Side-chain swaps in a minibinder against an archaeal MIP18 family-like protein

The target, an archaeal MIP18 family-like domain-containing protein (possibly a single domain of it): MPRFDEVGEALSKVISIMHSKSIVELDMVEAVNIDGNSVYVKLRPPENCLCPYPFFLAALAEKRIKKIENVDKVRVDVILKSITHG

The starting binder, a helical minibinder of 73 residues: NLEQFFNYTIGQHEEAALAMLRIIEAPDIDAAVAAYDPNSPAGRHVHVFRGMLKEDSAPEAVERWLEFLRAQR

Predicted structure:
Amino acid sequence: MPRFDEVGEALSKVISIMHSKSIVELDMVEAVNIDGNSVYVKLRPPENCLCPYPFFLAALAEKRIKKIENVDKVRVDVILKSITHG
Amino acid sequence: NLEQFFNYTIGQHEEAALAMLRIIEAPDIDAAVAAYDPNSPAGRHVHVFRGMLKEDSAPEAVERWLEFLRAQR
């Protein structure tokens, strides 16, 4: 079972080149849930846009978390606030 | 109205995501990118993010972006 500090360390190594800061420093990590050997992360982009860049960061985060010993499944989702305010 | 504009905007981003998936599979990514008009909505995204399309993680990232866009409809 992976530990929260192992996951947090992996996430801290995911650097947004556009900001020169980790996704942790950018306060993008909204949630981390560990269920046995499965890790689930929710990332909230620093701005509410439809651009693909947060998804490149999410894929990198999955790759790094998958390297942690005893991690079988990783899912990193990008979430946004509703853009439609109807 | 704002909701119709939002749905149109999502569609334009979906077209960009589909274009990116095709480009990632091309034998010459730079040539494939150059075929898109940088002044069109989809082409602009392709040109702005061309460097990231060469990353090993690009197919997974773009597929998840497309999944996200489709979920917004």
């Amino acid at each position: 079972m992976p530990r929260f500090d192992e996951v947090g360390e992996a996430l801290s190594k995911v650097i947004s080149i556009m900001h020169s800061k980790s996704i942790v420093e950018l306060d993008m990590v909204e949630a981390v849930n560990i269920d046995g050997n499965s890790v689930y992360v929710k990332l909230r982009p620093p701005e509410n846009c439809l651009c693909p860049y947060p998804f490149f960061l999410a894929a990198l985060a999955e790759k790094r978390i998958k390297k942690i010993e005893n991690v079988d499944k990783v899912r990193v989702d990008v979430i946004l606030k509703s853009i439609t305010h109807g | 109205n704002l909701e119709q504009f939002f749905n149109y905007t999502i569609g334009q981003h979906e077209e960009a995501a589909l274009a990116m998936l095709r480009i990632i599979e091309a034998p010459d990514i730079d040539a494939a990118v150059a075929a898109y008009d940088p002044n069109s909505p989809a082409g602009r995204h392709v040109h702005v993010f061309r460097g990231m399309l060469k990353e090993d993680s690009a197919p997974e990232a773009v597929e998840r972006w497309l999944e996200f866009l489709r979920a917004q409809r």

The site is largely hydrophobic. A target loop carrying C49, L50 and C51 leads into a helix that presents P52, Y53, F55 and F56, with the target's charged E62 and R75 nearby. At the start, binder helices 2 and 4 meet the loop and the helix respectively, while helix 5 reaches both, as well as the charged pair. All structures and binding effects described here are computed predictions, not measurements.

Each trial makes one swap in the current lead, the best binder so far, and is judged against it. Residues belong to the binder unless identified as the target's.

Trial 1. M52H, in helix 4, leaves predicted affinity essentially unchanged. Methionine lies against target Y53 and F56, whereas histidine keeps only the F56 contact. Nearby, binder F49 picks up a contact with target F56, so the changes may offset one another. The starting design remains the current lead.

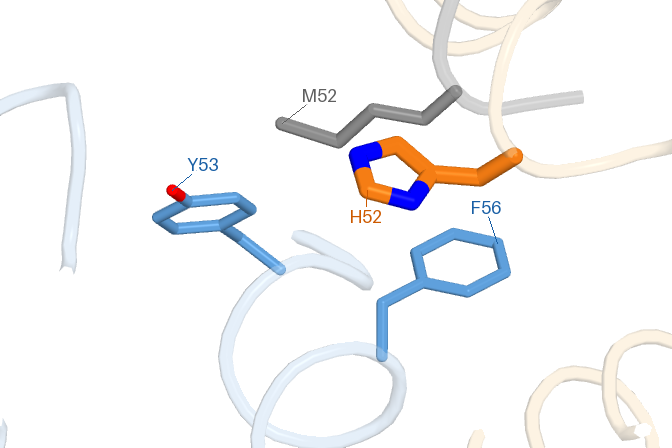
M52H beside target Y53 and F56, with the old side chain in gray, the new one in orange and target residues in blue. Each close-up shows one of several predicted models, with close polar atoms joined by dashes; the text counts only contacts that most of the models share.

Trial 2. D56Y, in the loop before helix 5, brings a large predicted loss and is discarded. Aspartate only grazes target K63, yet with tyrosine the binder cannot be placed reliably on the target. So faint a contact hardly explains the result. The small, acidic side chain may help shape the loop or the start of the next helix.

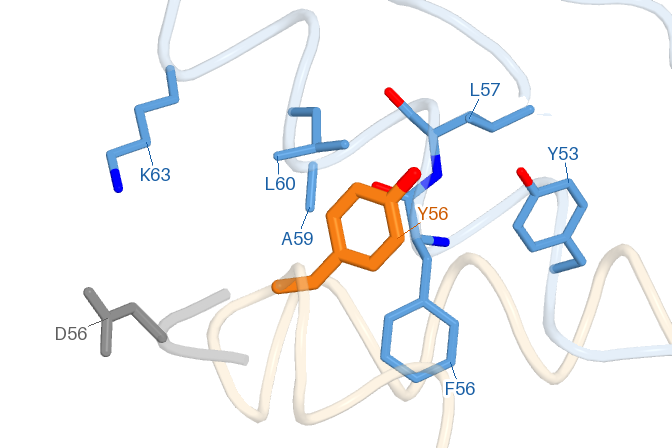
D56Y overlaid on the earlier pose, with target F56, A59, L60 and K63 among the residues shown.

Trial 3. H13K, in helix 2, is predicted to stabilize the complex. Like histidine, lysine rests against target L50, but it also donates a hydrogen bond to the backbone of target C49. Its long hydrocarbon stem and terminal amine appear well suited to a loop offering both a nonpolar side chain and a backbone carbonyl. The binder shifts, bringing its L2 against target M18, E47 and C49, while binder F6, I10 and M52 lose contact with target I83, L50 and Y53, respectively. This variant becomes the current lead.

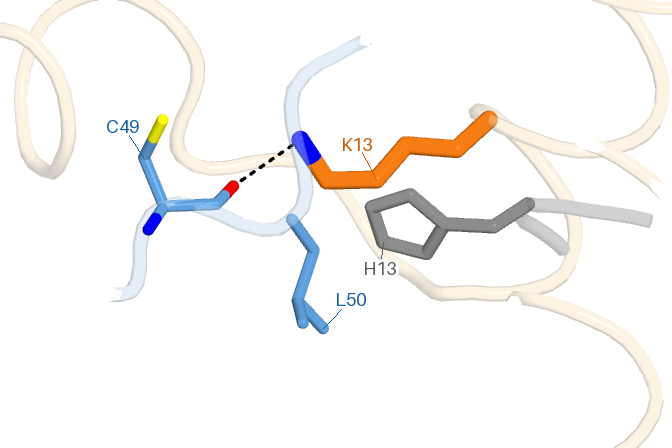
H13K next to target C49 and L50.

Trial 4. With E60K, in helix 5, predicted affinity falls sharply. Glutamate sits close to target E62, so reversing its charge might be expected to turn repulsion into attraction. Instead, no dependable binding arrangement emerges, which the contacts do not explain. Acidic residues often stabilize the first turn of a helix, and E60, which stays, may serve such a role.

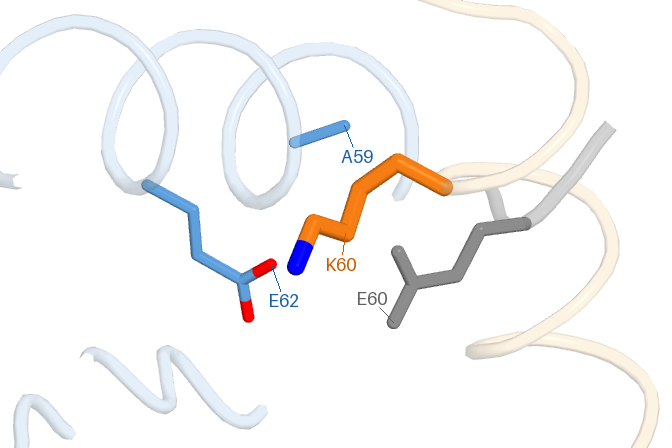
E60K superimposed on the earlier pose, near target A59 and E62.

Trial 5. L69P, in helix 5, is predicted to destabilize the complex severely and is dropped. Leucine makes only marginal contact with target L50, and the proline variant has no well-defined position on the target. Proline lacks the backbone NH needed for helical hydrogen bonding, so it probably distorts the helix that presents R64, W65 and F68.

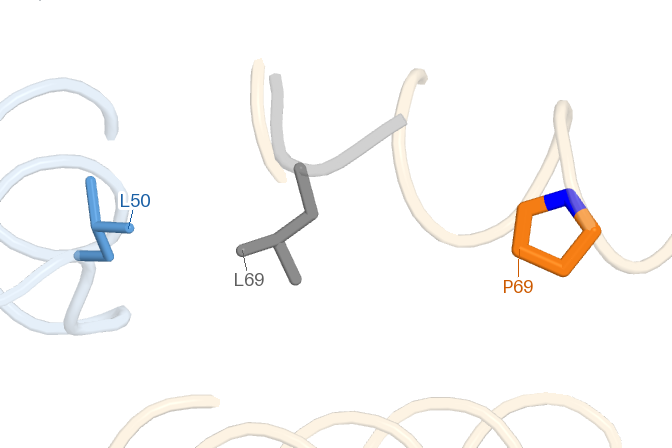
L69P placed on the earlier pose, beside target L50.

Trial 6. M52V gives a predicted loss, so methionine stays. Both side chains contact target F56, and the differences appear in helix 1: binder L2 leaves target Y53, and binder E3 loses its packing and backbone hydrogen bond with target N48. The short, β-branched valine is a poorer helix former and may seat helix 4 differently, with effects farther along the interface.

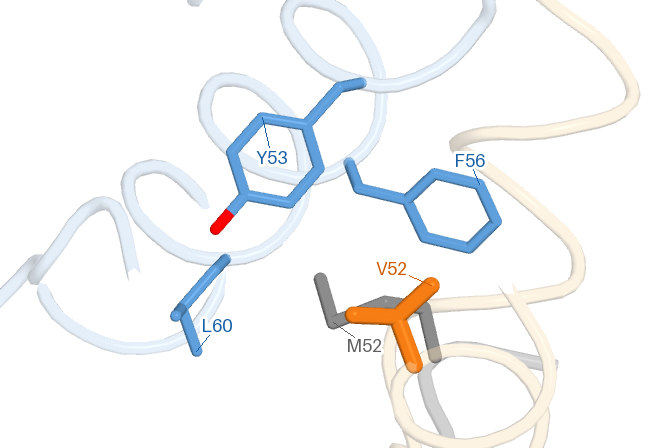
M52V with target Y53, F56 and L60.

Trial 7. A large predicted loss follows R64Y, in helix 5. Arginine forms a salt bridge with target E62, hydrogen-bonds to the backbone of target V76, and lies against target F55 and R75 despite the latter's like charge. Tyrosine retains the F55 contact and hydrogen-bonds to E62, but gives up the rest. Elsewhere, binder M52 and S57 gain contacts while L2 and E3 lose some. A neutral hydroxyl apparently cannot replace a charged group that bonds to several partners at once, and arginine is kept.

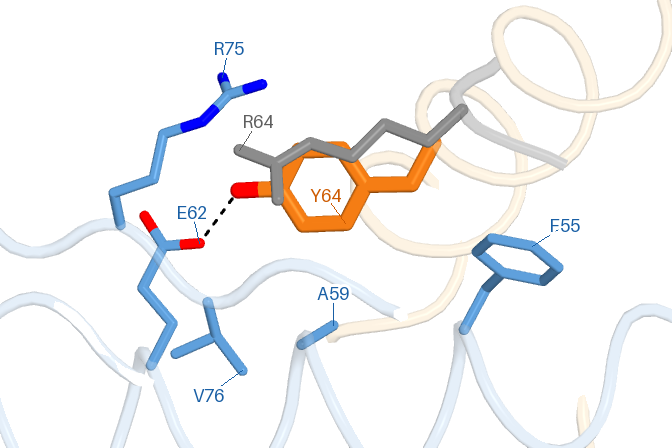
R64Y among target F55, A59, E62, R75 and V76.

Trial 8. Predicted affinity falls with M20S, in helix 2, and the swap is set aside. Methionine just brushes target P52 and F56, while serine sits against P52 in a shifted complex. Binder A17, M52 and A58 gain contacts, but binder L2 comes away from target E47, C49 and Y53. Methionine may act as hydrophobic support within the binder, so that shrinking it changes how the helices meet the target.

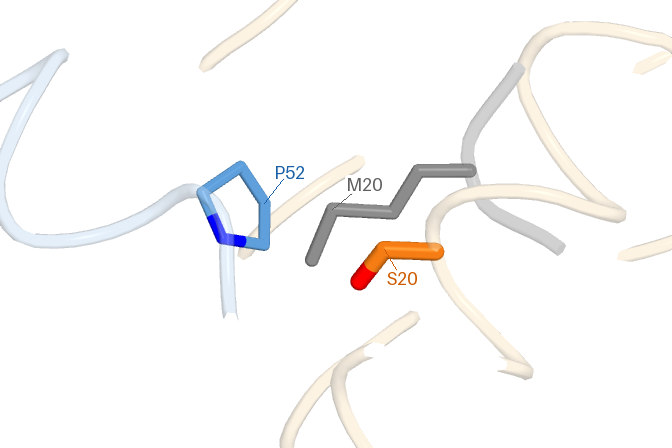
M20S near target P52, with the earlier binder overlaid on the new pose.

Trial 9. W65R, in helix 5, is predicted to destabilize the complex greatly and is rejected. Tryptophan covers target C51, P52 and F55 and hydrogen-bonds to the backbone of target L50. With arginine, no convincing complex is modelled. Arginine can also donate hydrogen bonds, but it would bring a charge into a nonpolar patch, probably at a high cost in lost hydration.

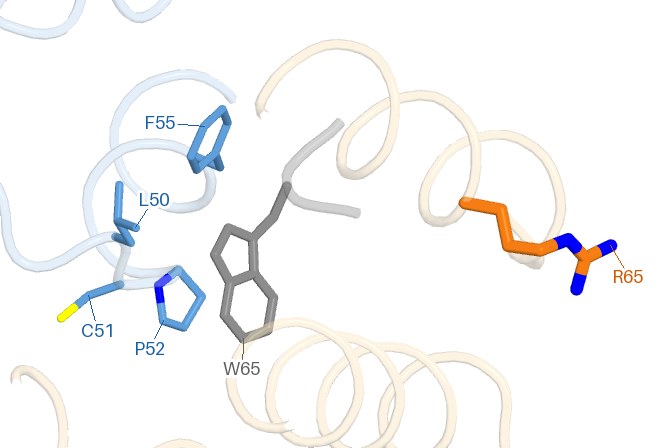
W65R overlaid on the earlier pose, with target L50, C51, P52 and F55.

Trial 10. W65V also produces a large predicted loss, and tryptophan remains. The binder's placement is again uncertain, although valine is uncharged and hydrophobic. It is probably too small to span target C51, P52 and F55, and its side chain cannot bond to the target's backbone. Together, the two swaps suggest that this position needs the broad indole ring, perhaps along with its NH.

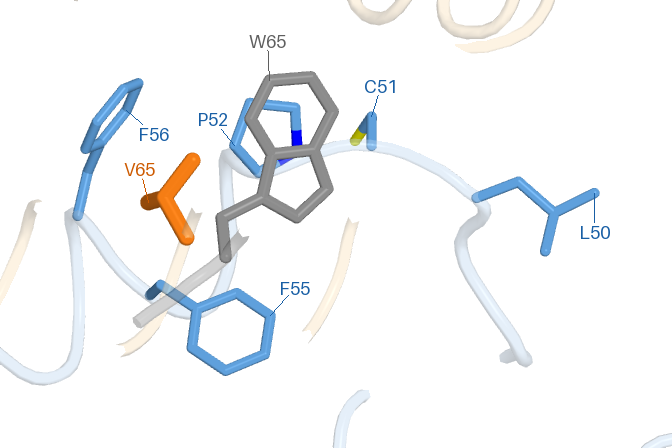
W65V alongside target L50, C51, P52, F55 and F56.

Trial 11. D56K lowers predicted affinity steeply and is not kept. In place of aspartate's glancing contact with target K63, there is no reliable bound arrangement. Repulsion between the lysines could contribute, but neutral tyrosine also gives a large predicted loss here. The simpler inference is that aspartate itself matters, through loop geometry or a longer-range attraction to the target.

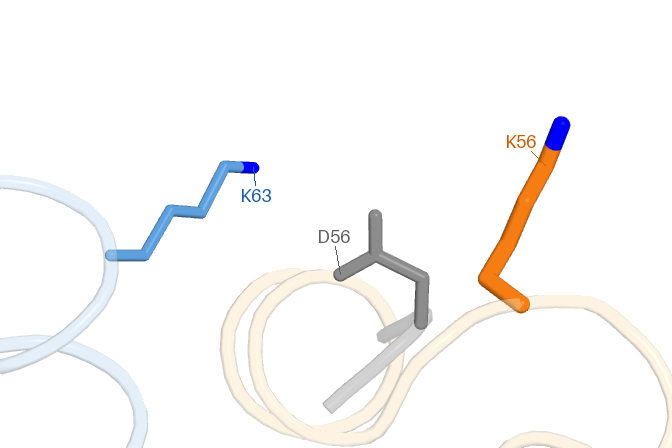
D56K and target K63.

Trial 12. M52H, now made in a binder carrying K13, yields a predicted gain and joins the current lead. Methionine and histidine both lie against target F56, so the contacts alone do not account for it. In trial 1 this swap costs a contact with target Y53, but by now methionine has already lost that contact. A favorable meeting of the histidine and phenylalanine rings may therefore come at no price. The value of a swap can depend on the design that receives it.

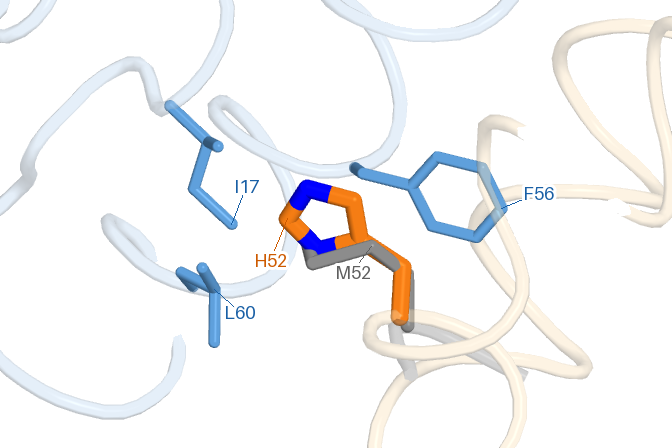
M52H with target I17, F56 and L60.

Trial 13. L69F results in a large predicted loss, and leucine is retained. Either side chain only skims target L50, and binder H45 even gains a contact with target P52, so the interface offers no clear explanation. Since both proline and phenylalanine fare badly, leucine's shape may be important for holding helix 5 in position.

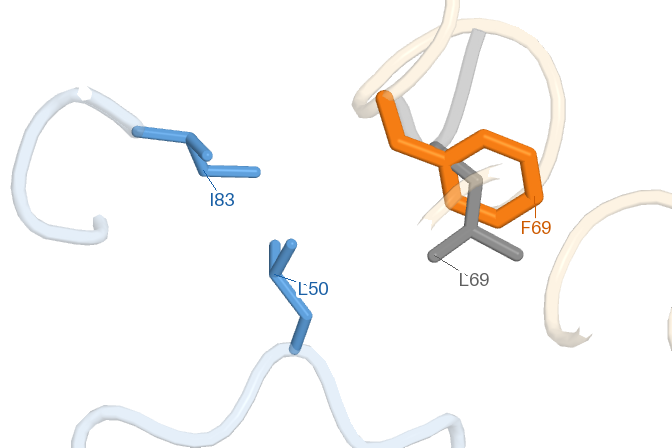
L69F near target L50 and I83.

Trial 14. Predicted affinity drops heavily with M20D, which is discarded. Methionine's light contact with target P52 and F56 gives way to a complex too uncertain to interpret. Aspartate is short and polar like serine, and also charged. If this position is partly buried, the charge would explain why the predicted penalty is greater.

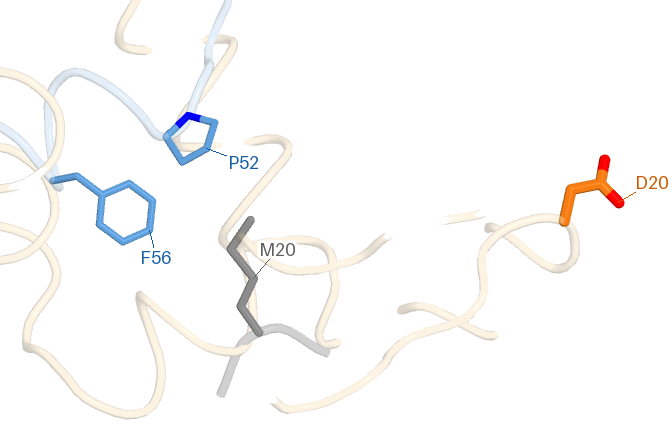
M20D superimposed on the earlier pose, beside target P52 and F56.

Trial 15. M20L makes no appreciable difference to predicted affinity, and the current lead keeps methionine. Leucine does not sustain even the faint contact with target P52 and F56, while elsewhere the backbone of binder Q72 gains a hydrogen bond to target H85. Read alongside serine and aspartate, this suggests that hydrophobic bulk matters more at position 20 than touching the target does.

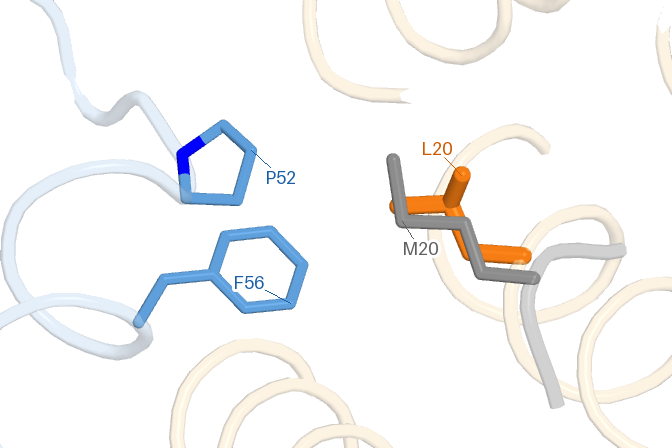
M20L with target P52 and F56.

Trial 16. F49N, in helix 4, raises predicted affinity and is carried into the current lead. Phenylalanine contacts target M18, P52, Y53 and F56, whereas asparagine touches only F56. Helix 1 changes its hold as well: binder F5 meets target C51 and binder F6 meets target N48 and C49, while binder E3 loses its interactions with those last two residues. The smaller side chain may let the aromatic residues of helix 1 settle onto the target loop, trading local contact for a better overall fit.

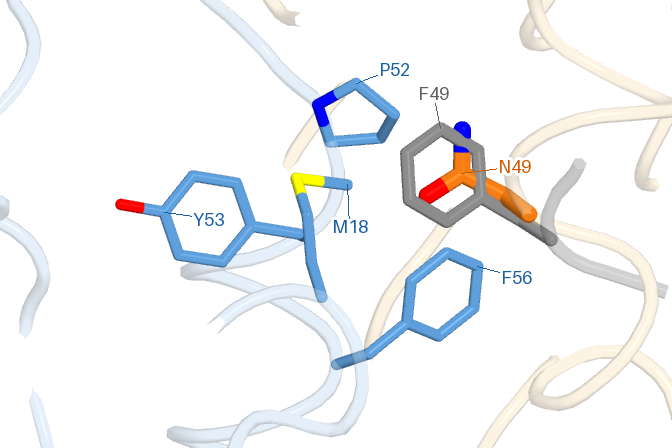
F49N among target M18, P52, Y53 and F56.

Trial 17. N49V is predicted to destabilize the complex strongly, so asparagine stays. Valine adds target P52 and Y53 to the F56 contact, and binder M20 also settles against target P52. However, binder L2 loses target M18 and E47, and binder F5 loses target C51. As with phenylalanine, more hydrophobic contact at position 49 seems to come at the expense of helix 1.

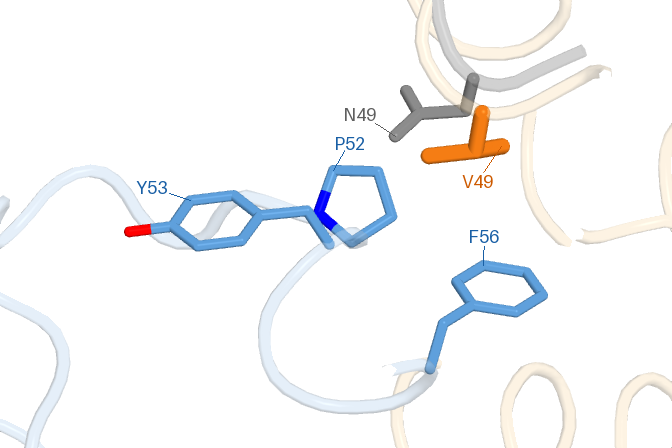
N49V beside target P52, Y53 and F56.

Trial 18. N49R causes a large predicted loss and is dropped. Asparagine rests against target F56, but the arginine variant finds no credible placement. Polarity alone therefore seems insufficient here. A long, charged side chain is probably hard to accommodate against this nonpolar part of the target.

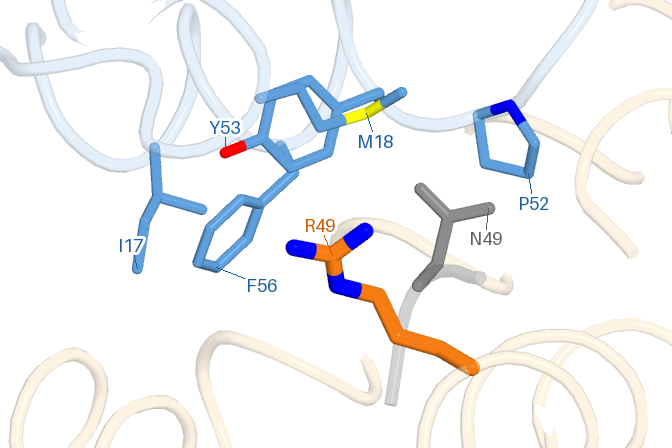
N49R with target I17, M18, P52, Y53 and F56.

Trial 19. With K13M, predicted affinity falls, and lysine is kept. Methionine preserves the packing against target L50 but cannot donate the hydrogen bond to the backbone of target C49. Binder I10, which is back against target L50 in the current lead, also loses that contact. Histidine and methionine both pack here without the bond and both fare worse than lysine, which points to the amine as the useful feature.

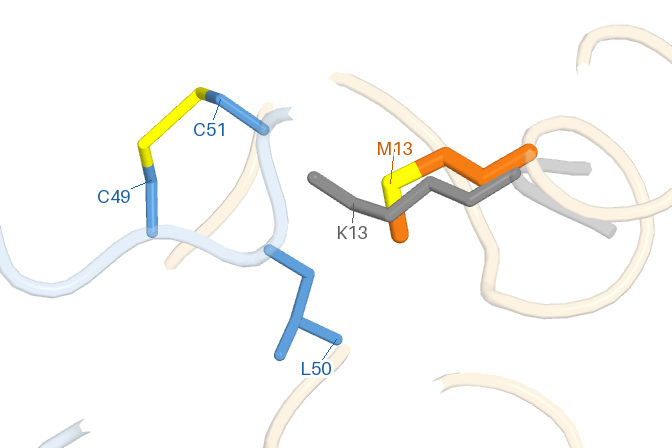
K13M next to target C49, L50 and C51.

The best design overall carries H13K, F49N and M52H. It shows a large predicted gain over the starting binder, and its interface is modelled with confidence.

The final binder: NLEQFFNYTIGQKEEAALAMLRIIEAPDIDAAVAAYDPNSPAGRHVHVNRGHLKEDSAPEAVERWLEFLRAQR

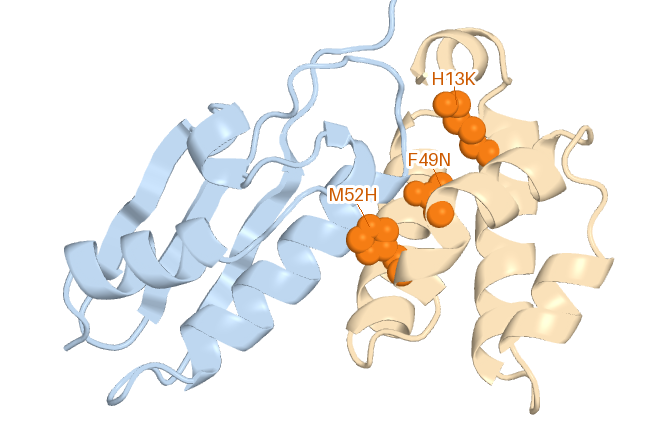
The final complex, with the target in pale blue, the binder in pale orange and the side chains introduced by H13K, F49N and M52H as orange spheres.

The predictions favor a binder that covers the target's hydrophobic patch while hydrogen-bonding to the backbone around it. Helix 5 carries much of the interface. Position 65 calls for tryptophan, spanning target C51, P52 and F55 and bonding to the backbone of target L50, and position 64 for arginine, linking target E62 and V76. Binder A61, V62 and F68 add nonpolar contacts, although no trial tests them. On the target loop, the predictions favor lysine at binder position 13, with L2, F5 and F6 of helix 1 packed alongside. Against target F56, they favor a compact, neutral asparagine at position 49 and, once K13 is present, histidine at 52.

The predictions also favor keeping several residues with little evident benefit at the interface: methionine or leucine at 20, aspartate at 56, glutamate at 60 and leucine at 69. They argue against short polar side chains at 20, valine at 49 or 52, positive charge at 49, 56, 60 or 65, tyrosine at 56 or 64, a small side chain at 65, and proline or phenylalanine at 69.